# Nanobody variants against a phage terminase small subunit

The target is the P27 family phage terminase small subunit from Ruthenibacterium lactatiformans.

Target sequence: MASVREIKADLETQLKAKGADTPTFKAMLDDYMFFYQQMKKAQADVRKNGLMVDAVSAAGKKYKKQNDCAKLAVLYNQRMLDILKQMGLTTERVQTPDDDGNL

Starting nanobody (sequential numbering, no antibody scheme): QVQLVESGGGLVQPGRSLRLSCAASGYLLAFYSMAWYRQAPGKQRELVASITAGGRTDYADSVKGRFTISRDNGKNTVYLQMNSLKPEDTAVYYCNVLGSAYWGQGTQVTVSS

Folding the sequences together gives this model.
Amino acid sequence: MASVREIKADLETQLKAKGADTPTFKAMLDDYMFFYQQMKKAQADVRKNGLMVDAVSAAGKKYKKQNDCAKLAVLYNQRMLDILKQMGLTTERVQTPDDDGNL
Amino acid sequence: QVQLVESGGGLVQPGRSLRLSCAASGYLLAFYSMAWYRQAPGKQRELVASITAGGRTDYADSVKGRFTISRDNGKNTVYLQMNSLKPEDTAVYYCNVLGSAYWGQGTQVTVSS
Repeated sequence: MASVREIKADLETQLKAKGADTPTFKAMLDDYMFFYQQMKKAQADVRKNGLMVDAVSAAGKKYKKQNDCAKLAVLYNQRMLDILKQMGLTTERVQTPDDDGNL
Repeated sequence: QVQLVESGGGLVQPGRSLRLSCAASGYLLAFYSMAWYRQAPGKQRELVASITAGGRTDYADSVKGRFTISRDNGKNTVYLQMNSLKPEDTAVYYCNVLGSAYWGQGTQVTVSS
């Protein structure tokens, strides 16, 4: 299993390889790693507490609502994917971009 | 679409302070690195300060120690505290999502005796 440090180093290497080792891309990478950790925390909360949690209305009535962490995990993942796109990085491992030169 | 409104600019004497505000709608700023830029007449727009989603800050050398960027995610607002202002700080100041090409109207800061 890749560690947080290994993931960051891999993305840093990809940025350097494409010559995008700039302050803007460094900040984007920092955001990616931050949201990775936030997403994992939100997913852990859902595993512990479930998708539906107890809540109390303003009138004092007990009810069930969706665990906010389920929505947050999705939003963090979506932001992470957007950041990868903005950095021009991919998670595709079998891509062969130069198999015919310009194809 | 990002809607960002800068405010707090004005005319001040050298050595004085101003605090700029950047209020956002349509975006939750908590998900983005935010930055302040400035553009003086006849010059290119330059990055002044940035703050990441996790709170890490960075500054242009010309403003280090005098300017402080901060965010209040509960108010969906980013701030730039500008202390010890100098005439060379005179510019239109813009708030933006870091790396975005979208620009608002900005807020004018003029430092003059």

All structures and effects described here are computed predictions, unverified by measurement.

## Gly31, Tyr33 and Gly53

This variant of the starting nanobody, the first template, has glycine in place of Phe31, tyrosine in place of Ser33 and glycine in place of Ala53. It is predicted to be a far weaker binder, with no reliable pose.

In the template, CDR1 residue Phe31 rests against target Phe35, Leu75, Tyr76 and Arg79, and its backbone hydrogen-bonds to Arg79. Ser33 hydrogen-bonds to target Asp31 through both side chain and backbone. Ala53, in CDR2, adds another backbone bond to Asp31 and lies against target Phe34 and Phe35. The glycines remove nonpolar surface and tyrosine may crowd Asp31, so any of the three could be responsible.

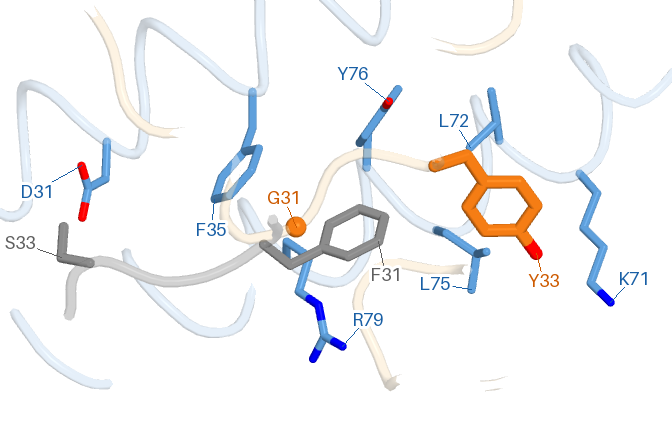
Binder Phe31 to glycine and Ser33 to tyrosine near target Asp31, Phe35, Tyr76 and Arg79, with old side chains gray, new ones orange and target residues blue. Here and below, any dashes link polar atoms that lie close in one sampled model; the text goes by what most predictions agree on, which may be fewer bonds.

## Phe32 and His99

Bearing phenylalanine in place of Tyr32 and histidine in place of Gly99, the binder is expected to bind much less strongly.

Tyr32 leans on target Arg79, while Gly99 in CDR3 only grazes target Thr24. The variant has no dependable pose. Phenylalanine keeps the ring and loses just the hydroxyl, so added bulk at 99 is a reasonable suspect, though the contacts do not settle it.

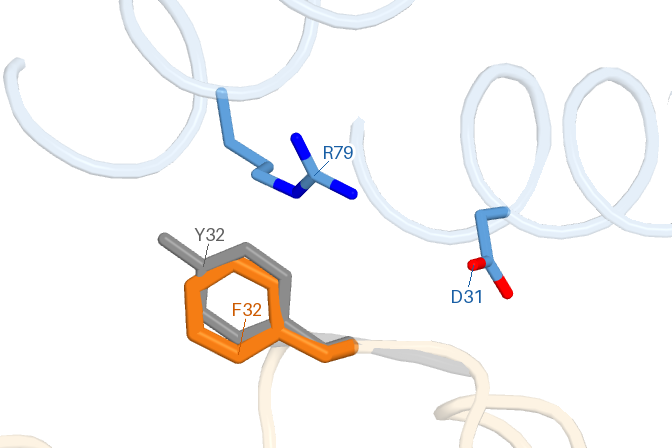
Binder Tyr32 to phenylalanine near target Asp31 and Arg79, overlaid on the template's pose.

## Leu31, Val32 and Asn33

With leucine in place of Phe31, valine in place of Tyr32 and asparagine in place of Ser33, predicted affinity falls steeply.

CDR1 loses both rings that meet target Arg79, and the model cannot place the binder with confidence. Asparagine can hydrogen-bond, but its longer side chain may not reproduce serine's fit against target Asp31.

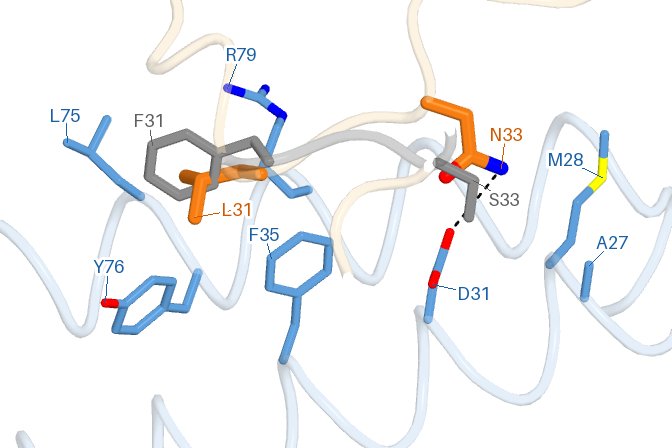
Binder Phe31 to leucine and Ser33 to asparagine near target Asp31, Phe35, Tyr76 and Arg79.

## Arg33, Phe56 and Arg99

When introduced together, arginine in place of Ser33, phenylalanine in place of Arg56 and arginine in place of Gly99 severely impair modelled binding.

Arg56 in CDR2 forms a salt bridge with target Asp30, which phenylalanine cannot do. Arginine at 33 complements target Asp31 in charge but is probably too long for the site, and 99 also gains bulk. No credible pose emerges.

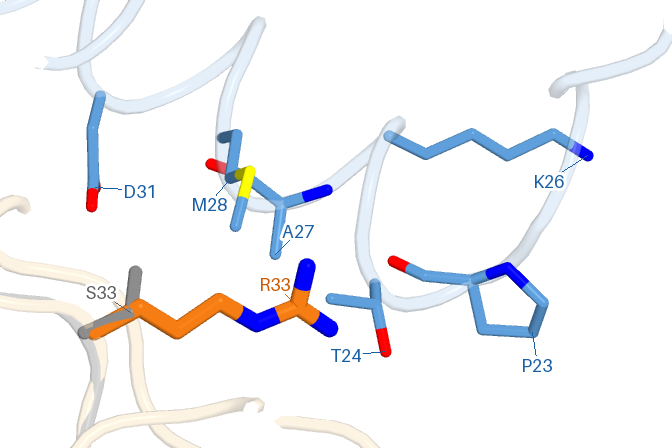
Binder Ser33 to arginine near target Ala27, Met28 and Asp31, overlaid on the template's pose.

## Val53, Trp54 and Tyr56

If valine in place of Ala53, tryptophan in place of Gly54 and tyrosine in place of Arg56 are tested together, the variant should come out far behind the template.

Gly54 only brushes target Asp31 and Phe34, and tryptophan may need more room than exists there. Tyrosine gives up the charge that pairs with target Asp30. With the pose uncertain, these effects cannot be separated from that of valine.

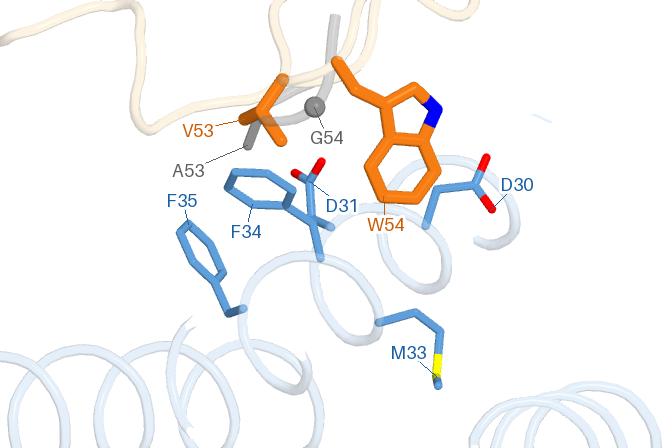
Binder Gly54 to tryptophan and Ala53 to valine near target Asp30, Asp31, Phe34 and Phe35.

## Met31 and Val53

The variant with methionine in place of Phe31 and valine in place of Ala53 is predicted to be neither stronger nor weaker than the template.

Flexible, nonpolar methionine reaches the same four target residues as phenylalanine and keeps the backbone bond to Arg79. Valine retains alanine's contacts and also presses against target Asp31. This tolerance suggests that Trp54 or Tyr56 was the difficulty in the previous variant. The starting design remains the template.

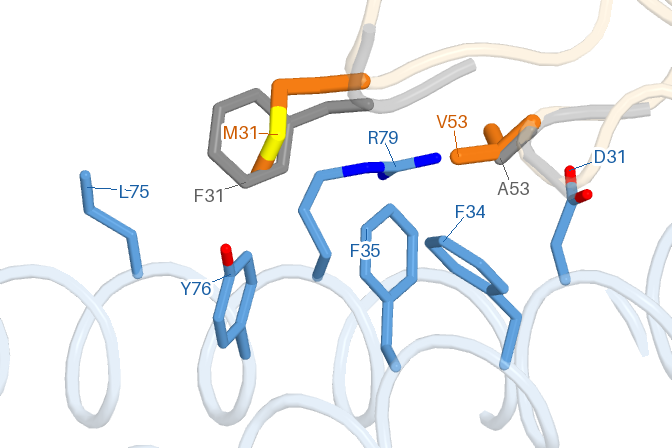
Binder Phe31 to methionine and Ala53 to valine near target Asp31, Phe34, Phe35, Tyr76 and Arg79.

## Phe33 and Glu56

Carrying phenylalanine in place of Ser33 and glutamate in place of Arg56, the binder is computed to bind far less strongly.

Both mutations face the target's acidic pair. Phenylalanine has no hydroxyl to offer Asp31, and glutamate likely repels Asp30 where arginine attracted it. The model finds no convincing placement.

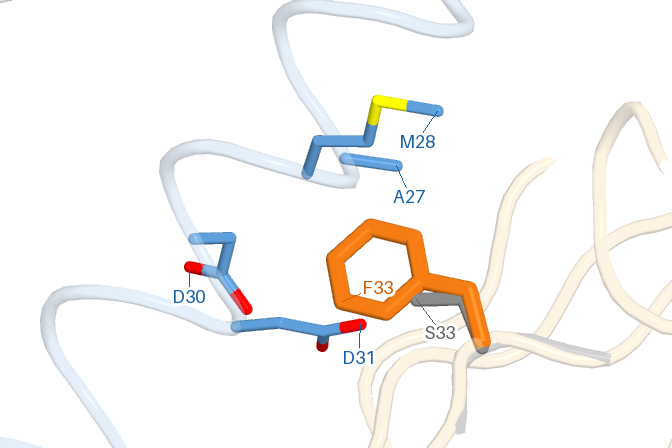
Binder Ser33 to phenylalanine near target Asp30 and Asp31, overlaid on the template's pose.

## Met30, Asn52 and Trp54

With methionine in place of Ala30, asparagine in place of Thr52 and tryptophan in place of Gly54, predicted affinity drops sharply.

Ala30 in CDR1 makes only glancing contact with target Phe35. Thr52 in CDR2 does more, fitting against target Ala27 and Asp30 and hydrogen-bonding to the latter. Asparagine may not match that compact, partly nonpolar shape, and tryptophan at 54 again accompanies an unreliable pose.

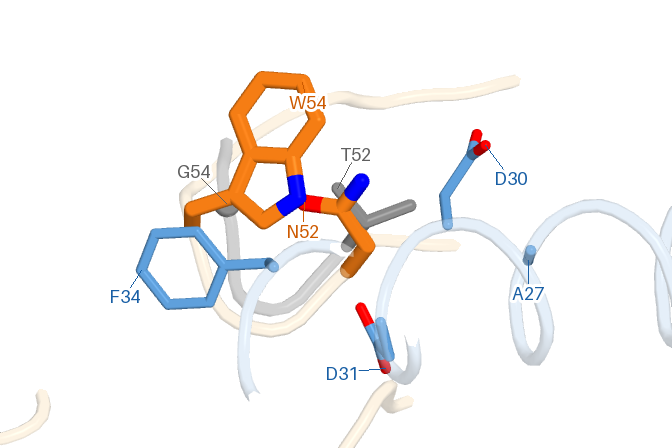
Binder Thr52 to asparagine and Gly54 to tryptophan near target Ala27, Asp30, Asp31 and Phe34.

## Gln54 and His58

When introduced together, glutamine in place of Gly54 and histidine in place of Asp58 improve predicted binding.

Where glycine hardly met the target, glutamine lies along Asp30 and Phe34 and hydrogen-bonds to Asp30. A slender chain with a polar tip seems to suit this mixed surface. Asp58, also in CDR2, had no lasting contact, whereas histidine rests on target Pro23 and removes a negative charge. Either may contribute, and both enter the template.

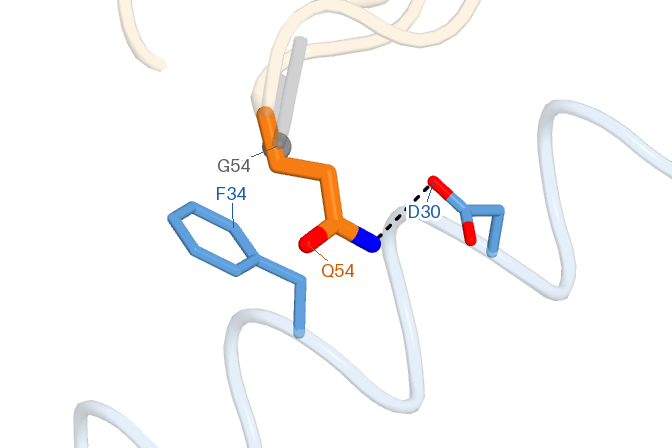
Binder Gly54 to glutamine beside target Asp30 and Phe34.

## Arg33 and Trp52

With arginine in place of Ser33 and tryptophan in place of Thr52, the variant should fall well behind the new template.

Two small hydroxyl residues that bond to target Asp31 and Asp30 give way to very large ones, and no trustworthy pose results. Crowding against the target helix is a plausible cause.

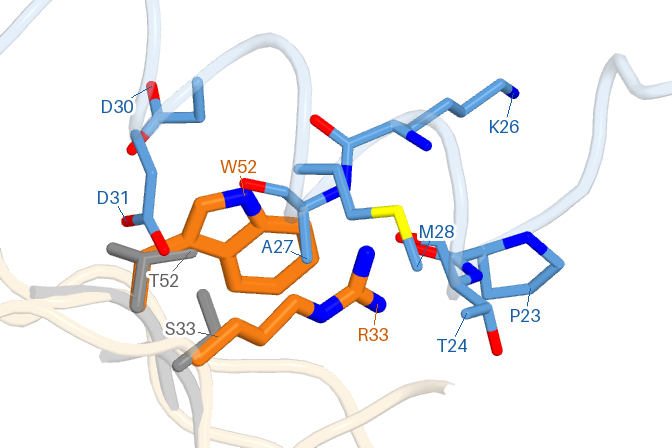
Binder Thr52 to tryptophan and Ser33 to arginine near target Ala27, Asp30 and Asp31, overlaid on the template's pose.

## Tyr30 and Ile98

The variant with tyrosine in place of Ala30 and isoleucine in place of Leu98 is predicted to be a stronger binder than the template.

Tyrosine turns a glancing contact into packing against target Phe35 and Tyr76, with a hydrogen bond to Tyr76. In CDR3, isoleucine keeps leucine's contact with target Thr24 and also reaches Met28. Binder framework residue Leu47 now meets target Pro23. The gain probably reflects wider nonpolar coverage, and both mutations carry forward.

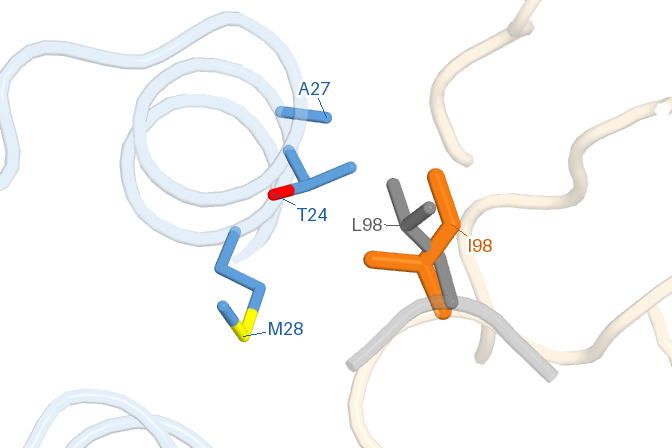
Binder Leu98 to isoleucine beside target Thr24, Ala27 and Met28.

## Pro28, Phe29 and His32

Bearing proline in place of Leu28, phenylalanine in place of Leu29 and histidine in place of Tyr32, the binder is expected to bind more strongly.

Histidine still lies against target Arg79 and adds a hydrogen bond, which an uncharged imidazole can accept from arginine. Positions 28 and 29 make no steady target contact before or after, though they may shape CDR1. Binder Tyr30 loses both its interactions with target Tyr76, so the contacts explain the gain only partly. All three mutations join the template.

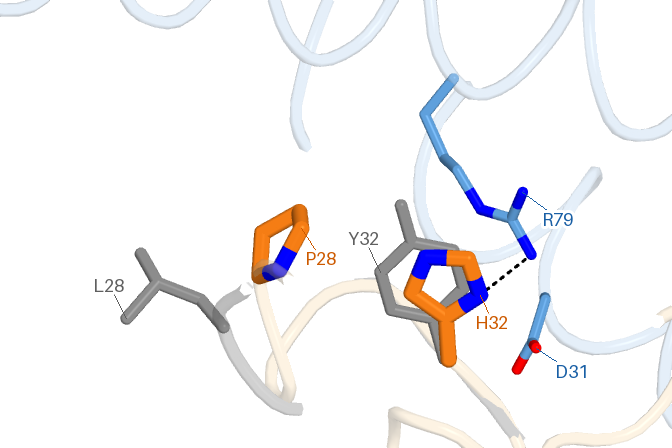
Binder Tyr32 to histidine and Leu28 to proline, shown with target Asp31 and Arg79.

## His54 and Glu99

With histidine in place of Gln54 and glutamate in place of Gly99, computed affinity goes down steeply.

Histidine's rigid ring may not copy glutamine's reach to target Asp30. Gly99 now skims target Met28 and Gln86, so glutamate would bring bulk and charge to a partly nonpolar spot. The pose is too uncertain to tell which matters.

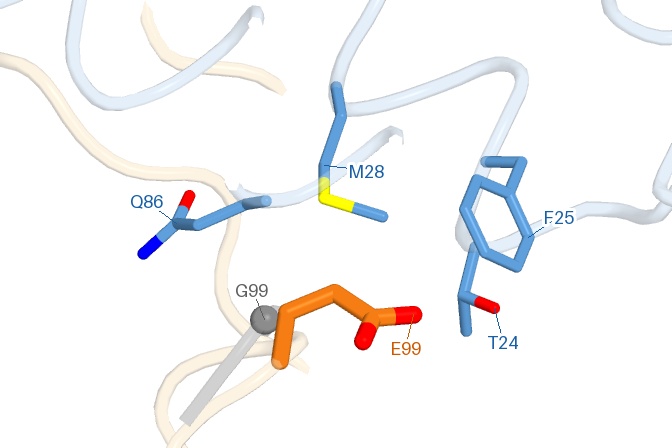
Binder Gly99 to glutamate near target Thr24, Phe25, Met28 and Gln86, overlaid on the template's pose.

## Phe30 and Thr33

Introduced together, phenylalanine in place of Tyr30 and threonine in place of Ser33 greatly impair predicted binding.

Both changes look mild, yet no secure pose remains. Phenylalanine keeps the ring that meets target Phe35, and Tyr30's hydrogen bond is already absent from the template. Suspicion therefore falls on threonine, whose extra methyl may not fit beside target Asp31.

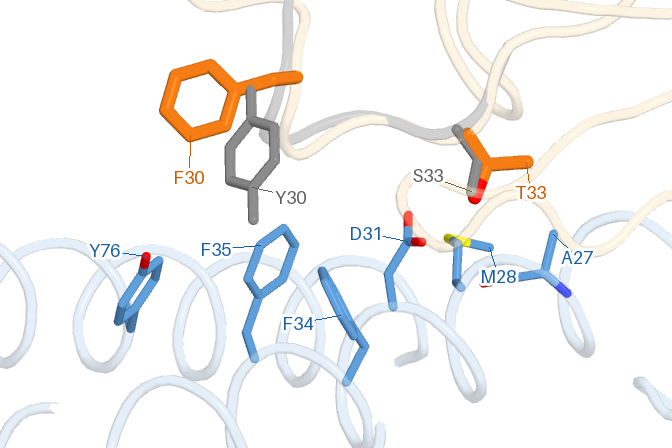
Binder Ser33 to threonine and Tyr30 to phenylalanine near target Asp31, Phe35 and Tyr76, overlaid on the template's pose.

## Arg30 and Tyr31

If tested with arginine in place of Tyr30 and tyrosine in place of Phe31, the binder should come out far behind the template.

The pose shifts. Arginine loses the contact with target Phe35. Tyr31 keeps Phe35 and the backbone bond to target Arg79, but no longer packs against Tyr76 or Arg79, and binder Gln54 stops packing against target Asp30. The added charge or hydroxyl may be poorly suited to this largely nonpolar patch.

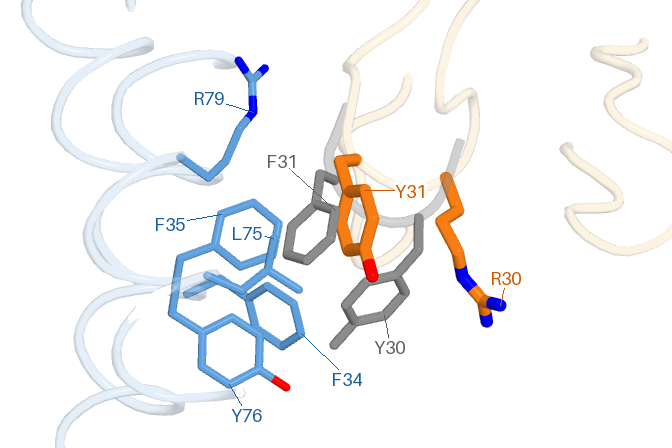
Binder Phe31 to tyrosine and Tyr30 to arginine near target Phe35, Leu75, Tyr76 and Arg79.

## Trp31 and Lys52

The variant with tryptophan in place of Phe31 and lysine in place of Thr52 is predicted to be a much weaker binder.

Tryptophan may overfill the space between target Phe35, Tyr76 and Arg79. Lysine could in principle pair with target Asp30, but is likely too long for threonine's seat against Ala27. The model gives no dependable pose.

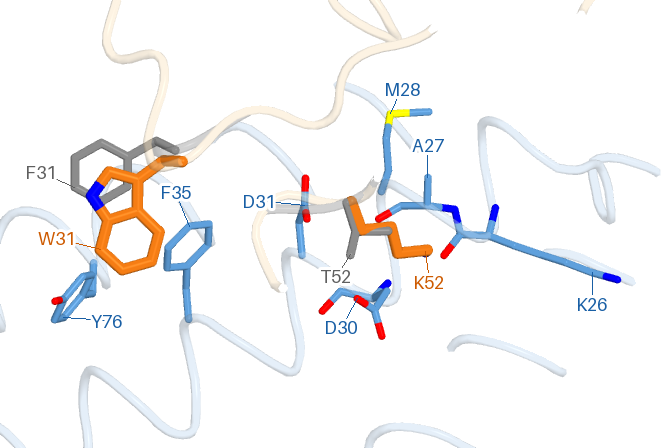
Binder Phe31 to tryptophan and Thr52 to lysine near target Ala27, Asp30, Phe35 and Tyr76, overlaid on the template's pose.

## Final design and what the predictions favor

The best design carries Pro28, Phe29, Tyr30, His32, Gln54, His58 and Ile98. It is predicted to bind far better than the starting nanobody, with a confidently modelled interface.

Final sequence: QVQLVESGGGLVQPGRSLRLSCAASGYPFYFHSMAWYRQAPGKQRELVASITAQGRTHYADSVKGRFTISRDNGKNTVYLQMNSLKPEDTAVYYCNVIGSAYWGQGTQVTVSS

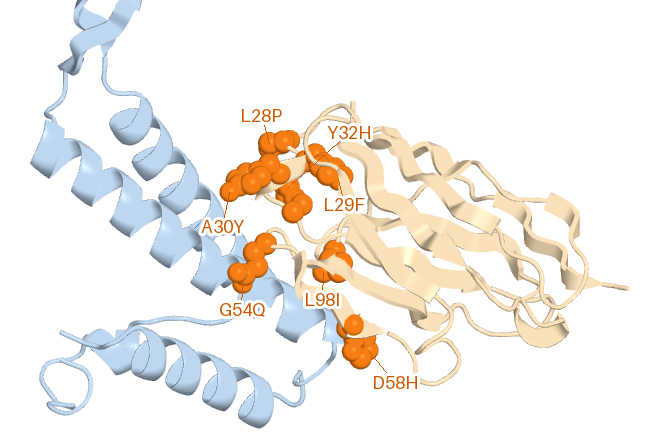
The final complex, with the target pale blue, the binder pale orange and side chains that differ from the start as orange spheres.

Every variant combines mutations, so preferences at single positions are inferences. At the helical target's acidic pair, the predictions favor small hydroxyl side chains: binder Ser33 for Asp31 and Thr52 for Asp30. Gln54 and Arg56 complete the network around Asp30, although Arg56 also sits near the like-charged target Lys8.

Around target Phe34, Phe35 and Tyr76, they favor a ring at binder position 30, phenylalanine at 31 and alanine at 53, with Met31 and Val53 tolerated together. His32 offers target Arg79 both a ring and a hydrogen bond. Binder Leu47 and His58 cover target Pro23, and Ile98 covers Thr24 and Met28.

The predictions argue against replacing binder Ser33, Thr52, Arg56 or Gly99, since every variant that does so fares far worse. Rings at 54, and tyrosine or tryptophan at 31, are also best avoided. The modelled gains come from keeping the central contacts and extending the interface at its edges.